# Side-chain swaps in a minibinder against a Pandoraea chalcone isomerase domain-containing protein

Target, a chalcone isomerase domain-containing protein from Pandoraea: MATRPAFALWLRMACLLTAVAVAPHAQAFDVGQLASQETPAVRLVGHGSFTRLGFHLYDAELFSGADRVSANWSAHPLVLDLRYARSFTSHTLVQRSLIEMTKLQVATDAERQHWADELARILPDVSAGQHLTGVFRPGDGTRFFSDGKLIGRIAGDAFGRAFFAIWLDPRTSAPDLRAELISDAR

Starting design, a 70-residue minibinder: SAVDRFRRILEDKSREAAEAKAQGSPAGLEKIRAQVRDGYEIFKAIAEAKRLPEDIKEMKRMKDEWLARN

Co-folded model of the target and the binder:
Amino acid sequence: MATRPAFALWLRMACLLTAVAVAPHAQAFDVGQLASQETPAVRLVGHGSFTRLGFHLYDAELFSGADRVSANWSAHPLVLDLRYARSFTSHTLVQRSLIEMTKLQVATDAERQHWADELARILPDVSAGQHLTGVFRPGDGTRFFSDGKLIGRIAGDAFGRAFFAIWLDPRTSAPDLRAELISDAR
Amino acid sequence: SAVDRFRRILEDKSREAAEAKAQGSPAGLEKIRAQVRDGYEIFKAIAEAKRLPEDIKEMKRMKDEWLARN
């Protein structure tokens, strides 16, 4: 009778060691920590989901240096984090960005094509659960991170205005997502 | 399958298109046509990530035929 508790303890010790070894570095990417490190003046202003035709495509979180996100949103630092719910190729990510900036008529055709070429050098293929984060600082440009690791930079405020307009312009293709992203402006 | 799911979406859009035609709404019909085009692009992007080129070909054919009829 006492041997059953001792035997179970041995199994638990072995399972515990195995369980500890199986879950190494399960630390989830902390976008709030990245945002504080990259631009300490920002805070979370909203979060939302992007869904189309029943497909959950990604979740998004927006951080801003402004108390309230407005038409002048590019005058302040921004952090936009996307956590993808599905896999996409880098080609798709770049082409979708170019299409959306073109629909919004932000910048010239030449500027948008130049930025699409730069994005093609920077953006990776993504898998479900993976984060892509853009950190825009007025006067400094936009830095891109994949799961918290810096993967590239695009200079200039004009890019930041054009790129983040995809989510923040009132004419966005995703007005429900925009509303969610700016819902916590405080 | 993605092709089967896209087929069901097109069937739903066919009912909506029939309603727009019955109401004499060219703007309503064009909105539905745009939704079909956007739907194809979503299914294509997902299939590209899975490297399913035959599914993309089939869905493109289905989209083109649907737009020709509507």
């Amino acid at each position: 009778m006492a041997t059953r508790p001792a035997f179970a303890l041995w199994l638990r010790m072995a399972c515990l060691l195995t369980a500890v070894a199986v879950a190494p570095h399960a630390q989830a990417f902390d976008v709030g920590q990245l945002a504080s490190q990259e631009t300490p003046a920002v805070r979370l202003v909203g979060h939302g989901s992007f869904t189309r035709l029943g497909f959950h495509l990604y979740d998004a979180e927006l951080f801003s240096g402004a108390d309230r996100v407005s038409a002048n949103w590019s005058a302040h630092p921004l952090v936009l984090d996307l956590r993808y719910a599905r896999s996409f190729t880098s080609h798709t990510l770049v082409q979708r960005s170019l299409i959306e900036m073109t629909k919004l008529q932000v910048a010239t055709d030449a500027e948008r094509q130049h930025w699409a070429d730069e994005l093609a050098r920077i953006l990776p293929d993504v898998s479900a659960g993976q984060h892509l984060t853009g950190v825009f600082r007025p006067g400094d440009g936009t830095r891109f991170f994949s799961d918290g690791k810096l993967i590239g930079r695009i200079a200039g405020d004009a890019f930041g205005r054009a790129f983040f307009a995809i989510w923040l312009d009132p004419r966005t293709s995703a007005p429900d997502l925009r509303a969610e992203l700016i819902s916590d402006a405080r | 399958s993605a092709v089967d799911r896209f087929r069901r979406i097109l069937e739903d859009k066919s009912r909506e298109a029939a309603e727009a035609k019955a109401q004499g709404s060219p703007a309503g019909l064009e909105k539905i046509r745009a939704q079909v085009r956007d739907g194809y692009e979503i299914f294509k992007a997902i299939a590209e990530a899975k490297r399913l080129p035959e599914d993309i070909k089939e869905m493109k054919r289905m989209k083109d035929e649907w737009l020709a009829r509507n």

The site comprised two stretches of the target. One held strand residues R52, F55 and L57 and loop residues L53 and G54. The other held the loop R86, S87, F88 and T89, followed by T92 in a helix. The binder faced them with its first two helices.

All structures and effects here were computed, with each outcome decided by a prediction of the interface and none by experiment.

## 1. I42Y, I46E and E48L

In binder helix 2, I42 lay against target R52, L53 and F55, I46 met target F55 and R86, and E48 hydrogen-bonded to target T92. Against the target, the three swaps made for a far worse predicted binder. The mutant could not be placed reliably. Added bulk, a charge at a packed position or a lost hydrogen bond could each have contributed.

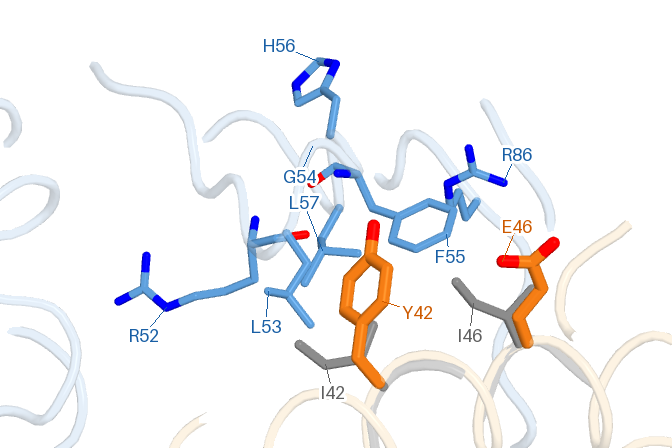
Binder swaps I42Y and I46E overlaid on the earlier pose, with old side chains gray, new ones orange, and target R52, L53, F55, R86 and neighbors blue. The close-ups each come from a single predicted structure, whose polar contacts are dashed; the description keeps to bonds found in a majority of the models.

## 2. A2L, D12R and D38E

Binder A2 and D12, in helix 1, and D38, in helix 2, had no lasting contact with the target. With the swaps installed, the binder proved superior in the prediction, and all three were carried forward. L2 reached target F55 and E38 formed a salt bridge with target K103, while R12 found no steady partner. Either new contact may have helped, but no swap was tested alone.

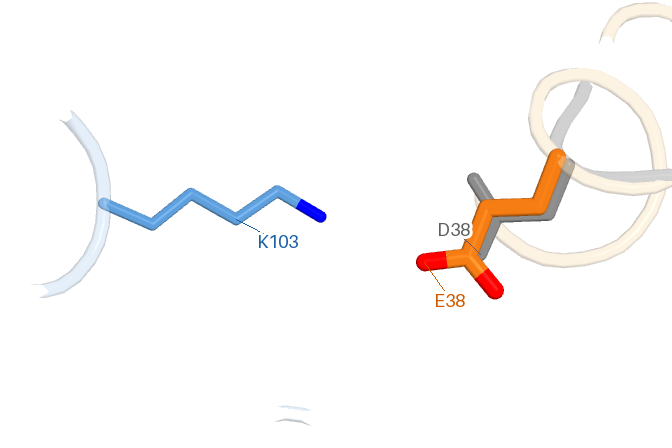
Binder swap D38E with target K103.

## 3. I46W

Binder I46 rested on target F55 and R86, spanning both stretches of the site. With I46W applied, predicted binding was greatly reduced. No dependable binding arrangement emerged, possibly because the indole ring was too large for the space that isoleucine filled.

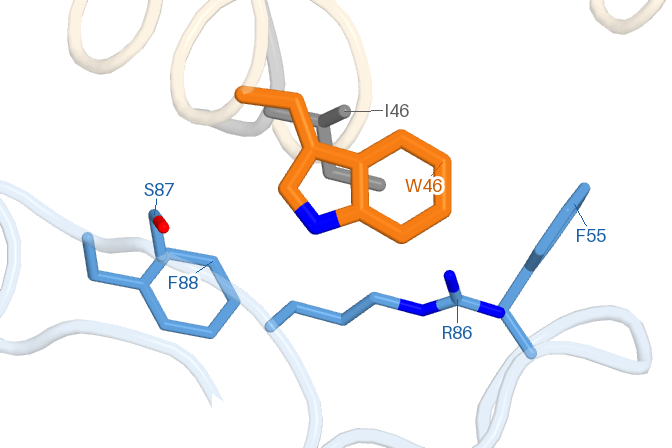
Binder swap I46W with target F55, R86, S87 and F88.

## 4. A49M

Binder A49, in helix 2, sat against target loop residues S87 and F88. A49M gave a binder expected to be far poorer than the best design so far. Its position on the target was uncertain. The methyl group of alanine probably allowed a close approach that methionine obstructed.

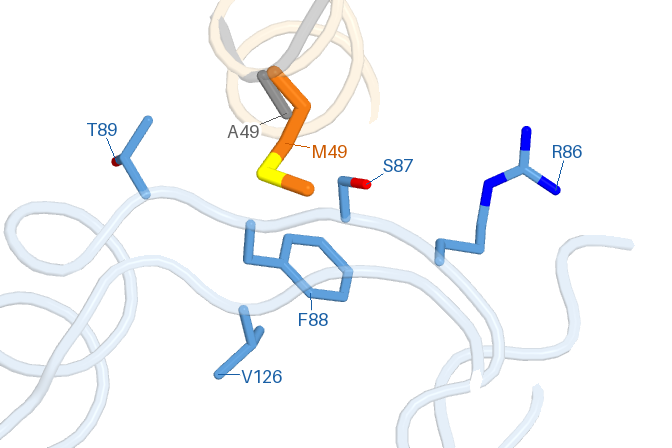
Binder swap A49M overlaid on the earlier pose, with target R86, S87, F88, T89 and V126.

## 5. I46P

Proline replaced binder I46, the helix 2 partner of target F55 and R86. This mutant ended up binding far worse in the model, with no well-defined complex. Proline lacks the amide hydrogen needed for a helical hydrogen bond, so it may have distorted the helix as well as removing the isoleucine's packing.

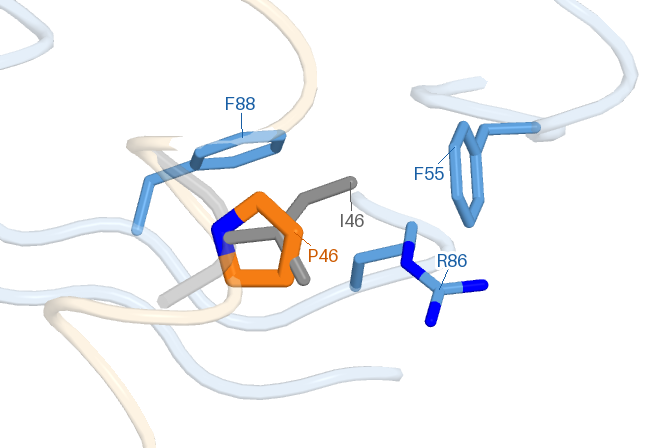
Binder swap I46P overlaid on the earlier pose, with target F55, R86 and F88.

## 6. A49H

Histidine took the place of binder A49, next to target S87 and F88. When the binder carried A49H, its predicted affinity fell sharply. New contacts could not be assigned with confidence. A polar ring had fared like nonpolar methionine, which suggested that size was the shared problem.

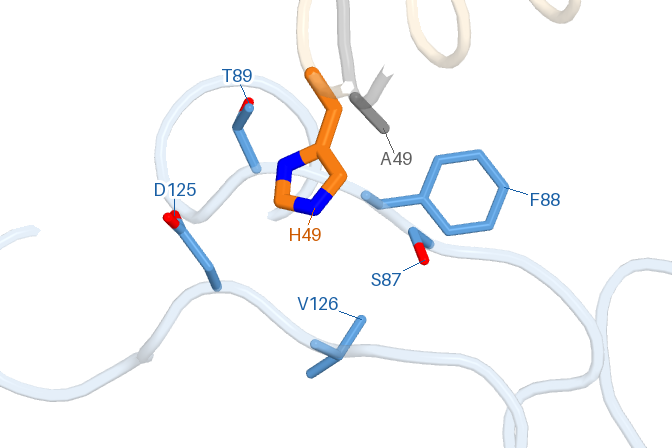
Binder swap A49H with target S87, F88, T89, D125 and V126.

## 7. F43Y

Binder F43, in helix 2, touched target L53 and F55. Against the target, F43Y made for a much worse binder in the prediction, with no reliable placement. The only addition was a hydroxyl, which may have crowded these nonpolar neighbors or been buried without a hydrogen-bond partner.

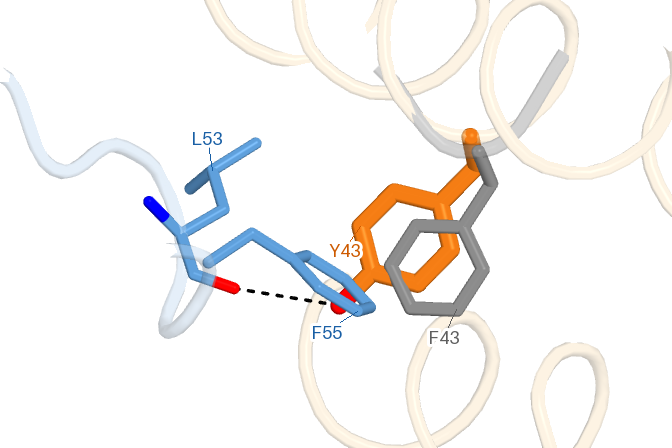
Binder swap F43Y with target L53 and F55.

## 8. R5W, I46A and A49V

Binder R5, in helix 1, hydrogen-bonded to the backbone of target L53 and leaned on target F55. Binder I46 met target F55 and R86, and binder A49 met target S87 and F88. With these swaps installed, the modelled binder proved far inferior. Its binding geometry was unresolved, and the effects of a large ring at 5, less packing at 46 and extra bulk at 49 could not be separated.

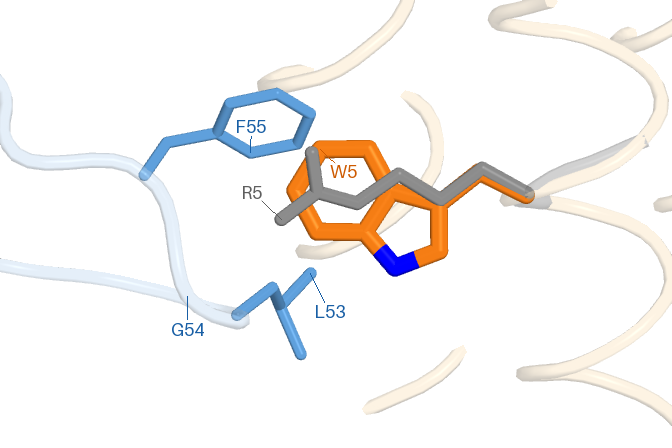
Binder swap R5W overlaid on the earlier pose, with target L53, G54 and F55.

## 9. R5E

This swap reversed the charge of binder R5, which contacted target F55 and the target L53 backbone. With R5E applied, predicted binding was greatly enhanced, and the swap was kept. E5 still touched target F55 and formed a salt bridge with target R86. R5 had lain near that arginine in the starting design, so attraction probably replaced repulsion.

Elsewhere, binder R12 took over the hydrogen bond to the target L53 backbone, binder Q35 reached the same leucine, and binder E38 formed a salt bridge with target R52. Binder F43 lost its contact with target L53, and binder E48 its hydrogen bond to target T92.

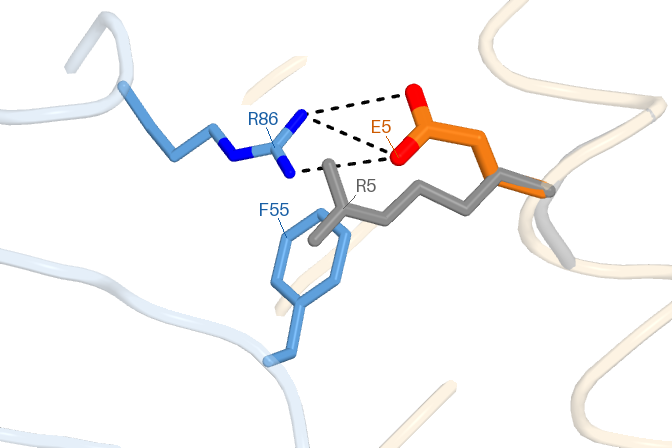
Binder swap R5E with target F55 and R86, the old binder overlaid on the new pose.

## 10. Q35V

Binder Q35, in helix 2, lay against target L53. Q35V gave a binder expected to be poorer than the best design so far. V35 still touched that leucine, so the contacts did not explain the decline. Valine's shorter reach or lower helix preference may have mattered.

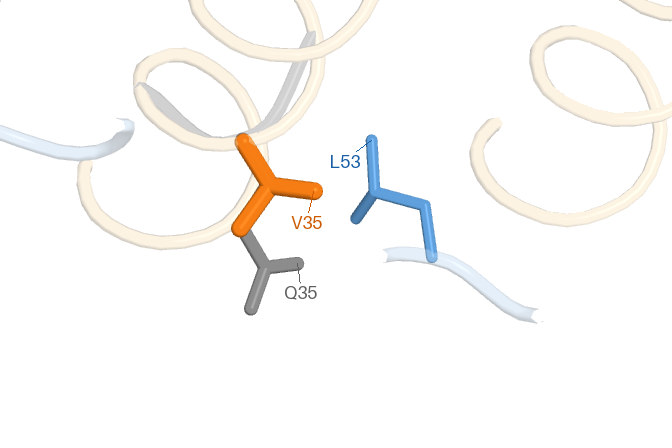
Binder swap Q35V with target L53, the old binder overlaid on the new pose.

## 11. Q35F

Phenylalanine replaced binder Q35 beside target L53. As for this swap, the binder ended up binding far worse in the prediction. F35 kept the contact, but binder R12 lost its hydrogen bond to the target L53 backbone, perhaps disturbed by the ring. Both nonpolar replacements had fared worse, suggesting that slender, polar glutamine suited this position better.

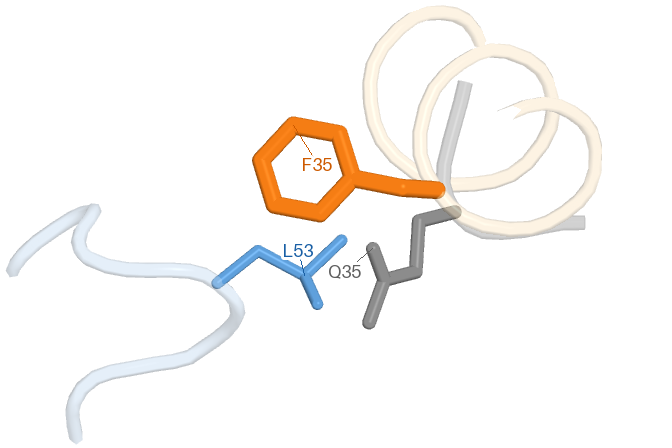
Binder swap Q35F with target L53.

## 12. E5D, E38H and I42Y

Binder E5 paired with target R86 and touched target F55, binder E38 paired with target R52 and touched target L53, and binder I42 rested on target R52. When the binder carried all three swaps, its computed affinity fell steeply, and it had no trustworthy placement. A shorter acid, a lost negative charge or a bulky ring could each have been responsible. I42Y also appeared in mutant 1, but was not isolated in either.

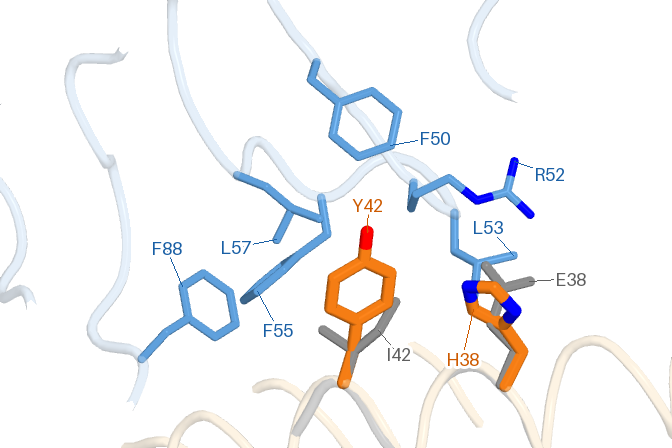
Binder swaps I42Y and E38H overlaid on the earlier pose, with target F50, R52, L53, F55, L57 and F88.

## 13. I9F

In the best design so far, binder I9 in helix 1 made no consistent target contact. Against the target, I9F made for a better predicted binder, and it was carried forward. F9 lay against target L53 and F55, and binder E38 added packing against target R52. The larger side chain probably bridged a gap to this nonpolar patch.

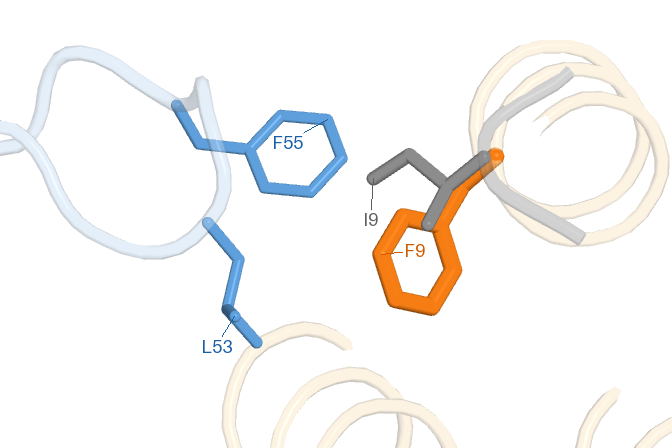
Binder swap I9F with target L53 and F55.

## 14. E5Y

Binder E5 touched target F55 and held the salt bridge to target R86. With E5Y installed, the binder proved far inferior in the model. Y5 had no stable partner, the binder shifted, and its A49 lost a contact with target T89. This supported the inference that the charge pair helped hold the binder in place.

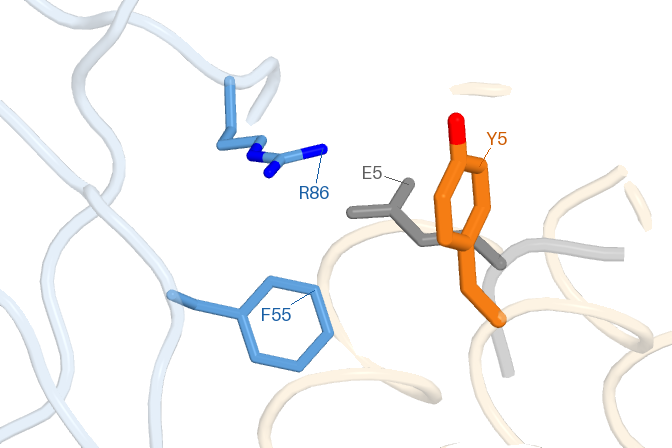
Binder swap E5Y with target F55 and R86.

## 15. A49D

Binder A49 nestled against target S87, F88 and T89. With A49D applied, predicted binding was strongly reduced, and no convincing complex formed. Like every other replacement here, aspartate was larger than alanine, and shielding its charge from water probably added to the cost.

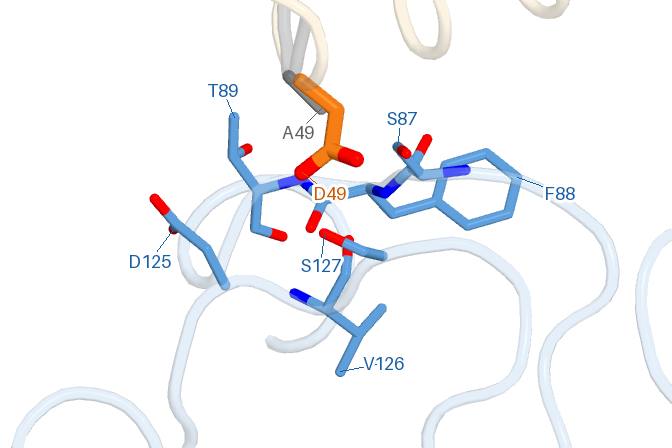
Binder swap A49D overlaid on the earlier pose, with target S87, F88, T89, D125, V126 and S127.

## 16. I32V

Binder I32, in helix 2, had no persistent contact with the target. I32V gave a binder expected to be on par with the best design so far, and it was not kept. V32 made no steady contact either, so the missing methyl group presumably mattered little to the interface.

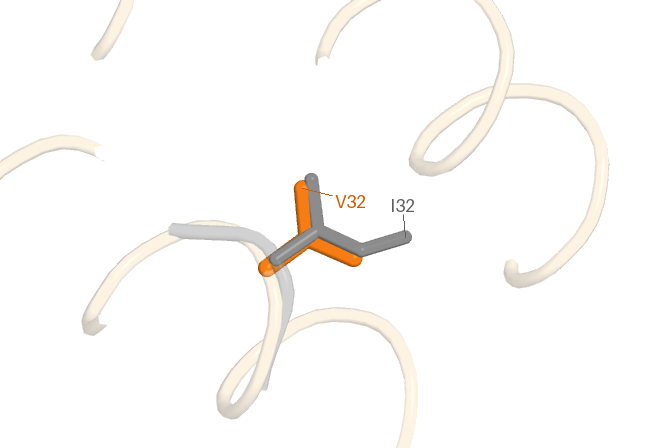
Binder swap I32V, with no target residue near enough to be drawn.

## 17. F43M

Binder F43 now touched only F55 on the target. With F43M, the binder ended up binding better in the prediction, and the swap was kept. M43 preserved that contact, and binder I42 regained its own with target F55. Flexible, nonpolar methionine may have let the helix settle against the target in a way that phenylalanine and the larger tyrosine did not.

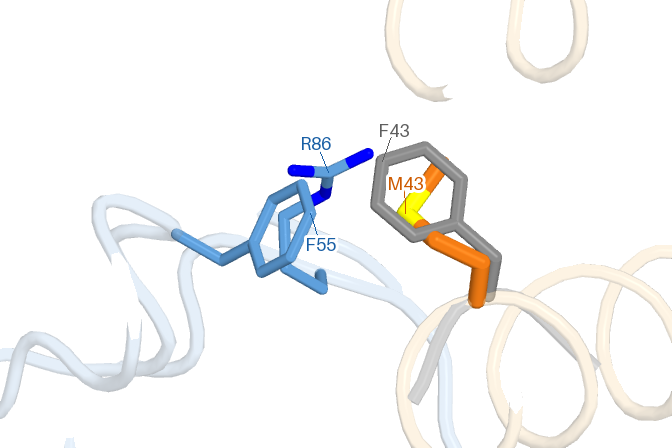
Binder swap F43M with target F55 and R86.

## The final design and what the target wants

Mutant 17 was the best overall. It carried A2L, R5E, I9F, D12R, D38E and F43M, and was predicted to bind far better than the starting design, through a confidently modelled interface.

Final sequence: SLVDEFRRFLERKSREAAEAKAQGSPAGLEKIRAQVREGYEIMKAIAEAKRLPEDIKEMKRMKDEWLARN

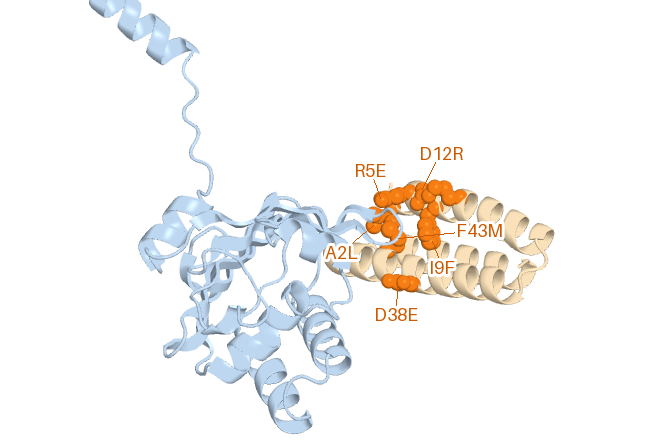
The whole final complex, with the target pale blue, the binder pale orange and side chains that differ from the start as orange spheres.

The predictions favored nonpolar packing around target L53 and F55, flanked by acids facing the target's arginines. On the binder, that meant phenylalanine at 9 and flexible methionine at 43, alongside isoleucine at 42. Glutamate at binder position 5, paired with target R86, had the clearest support among the charges. Binder E38 paired with target R52, although its contribution, like that of binder I42, was never isolated.

Along the target loop from R86 to T89, the predictions favored a close fit, with isoleucine at binder position 46 and small alanine at 49. Binder A45 also touched target F88 but was not varied. At binder position 35, beside target L53, glutamine was preferred to valine or phenylalanine. The predictions also argued against giving the binder arginine or tyrosine at 5, tyrosine at 43, tryptophan or proline at 46, or a side chain larger than alanine at 49.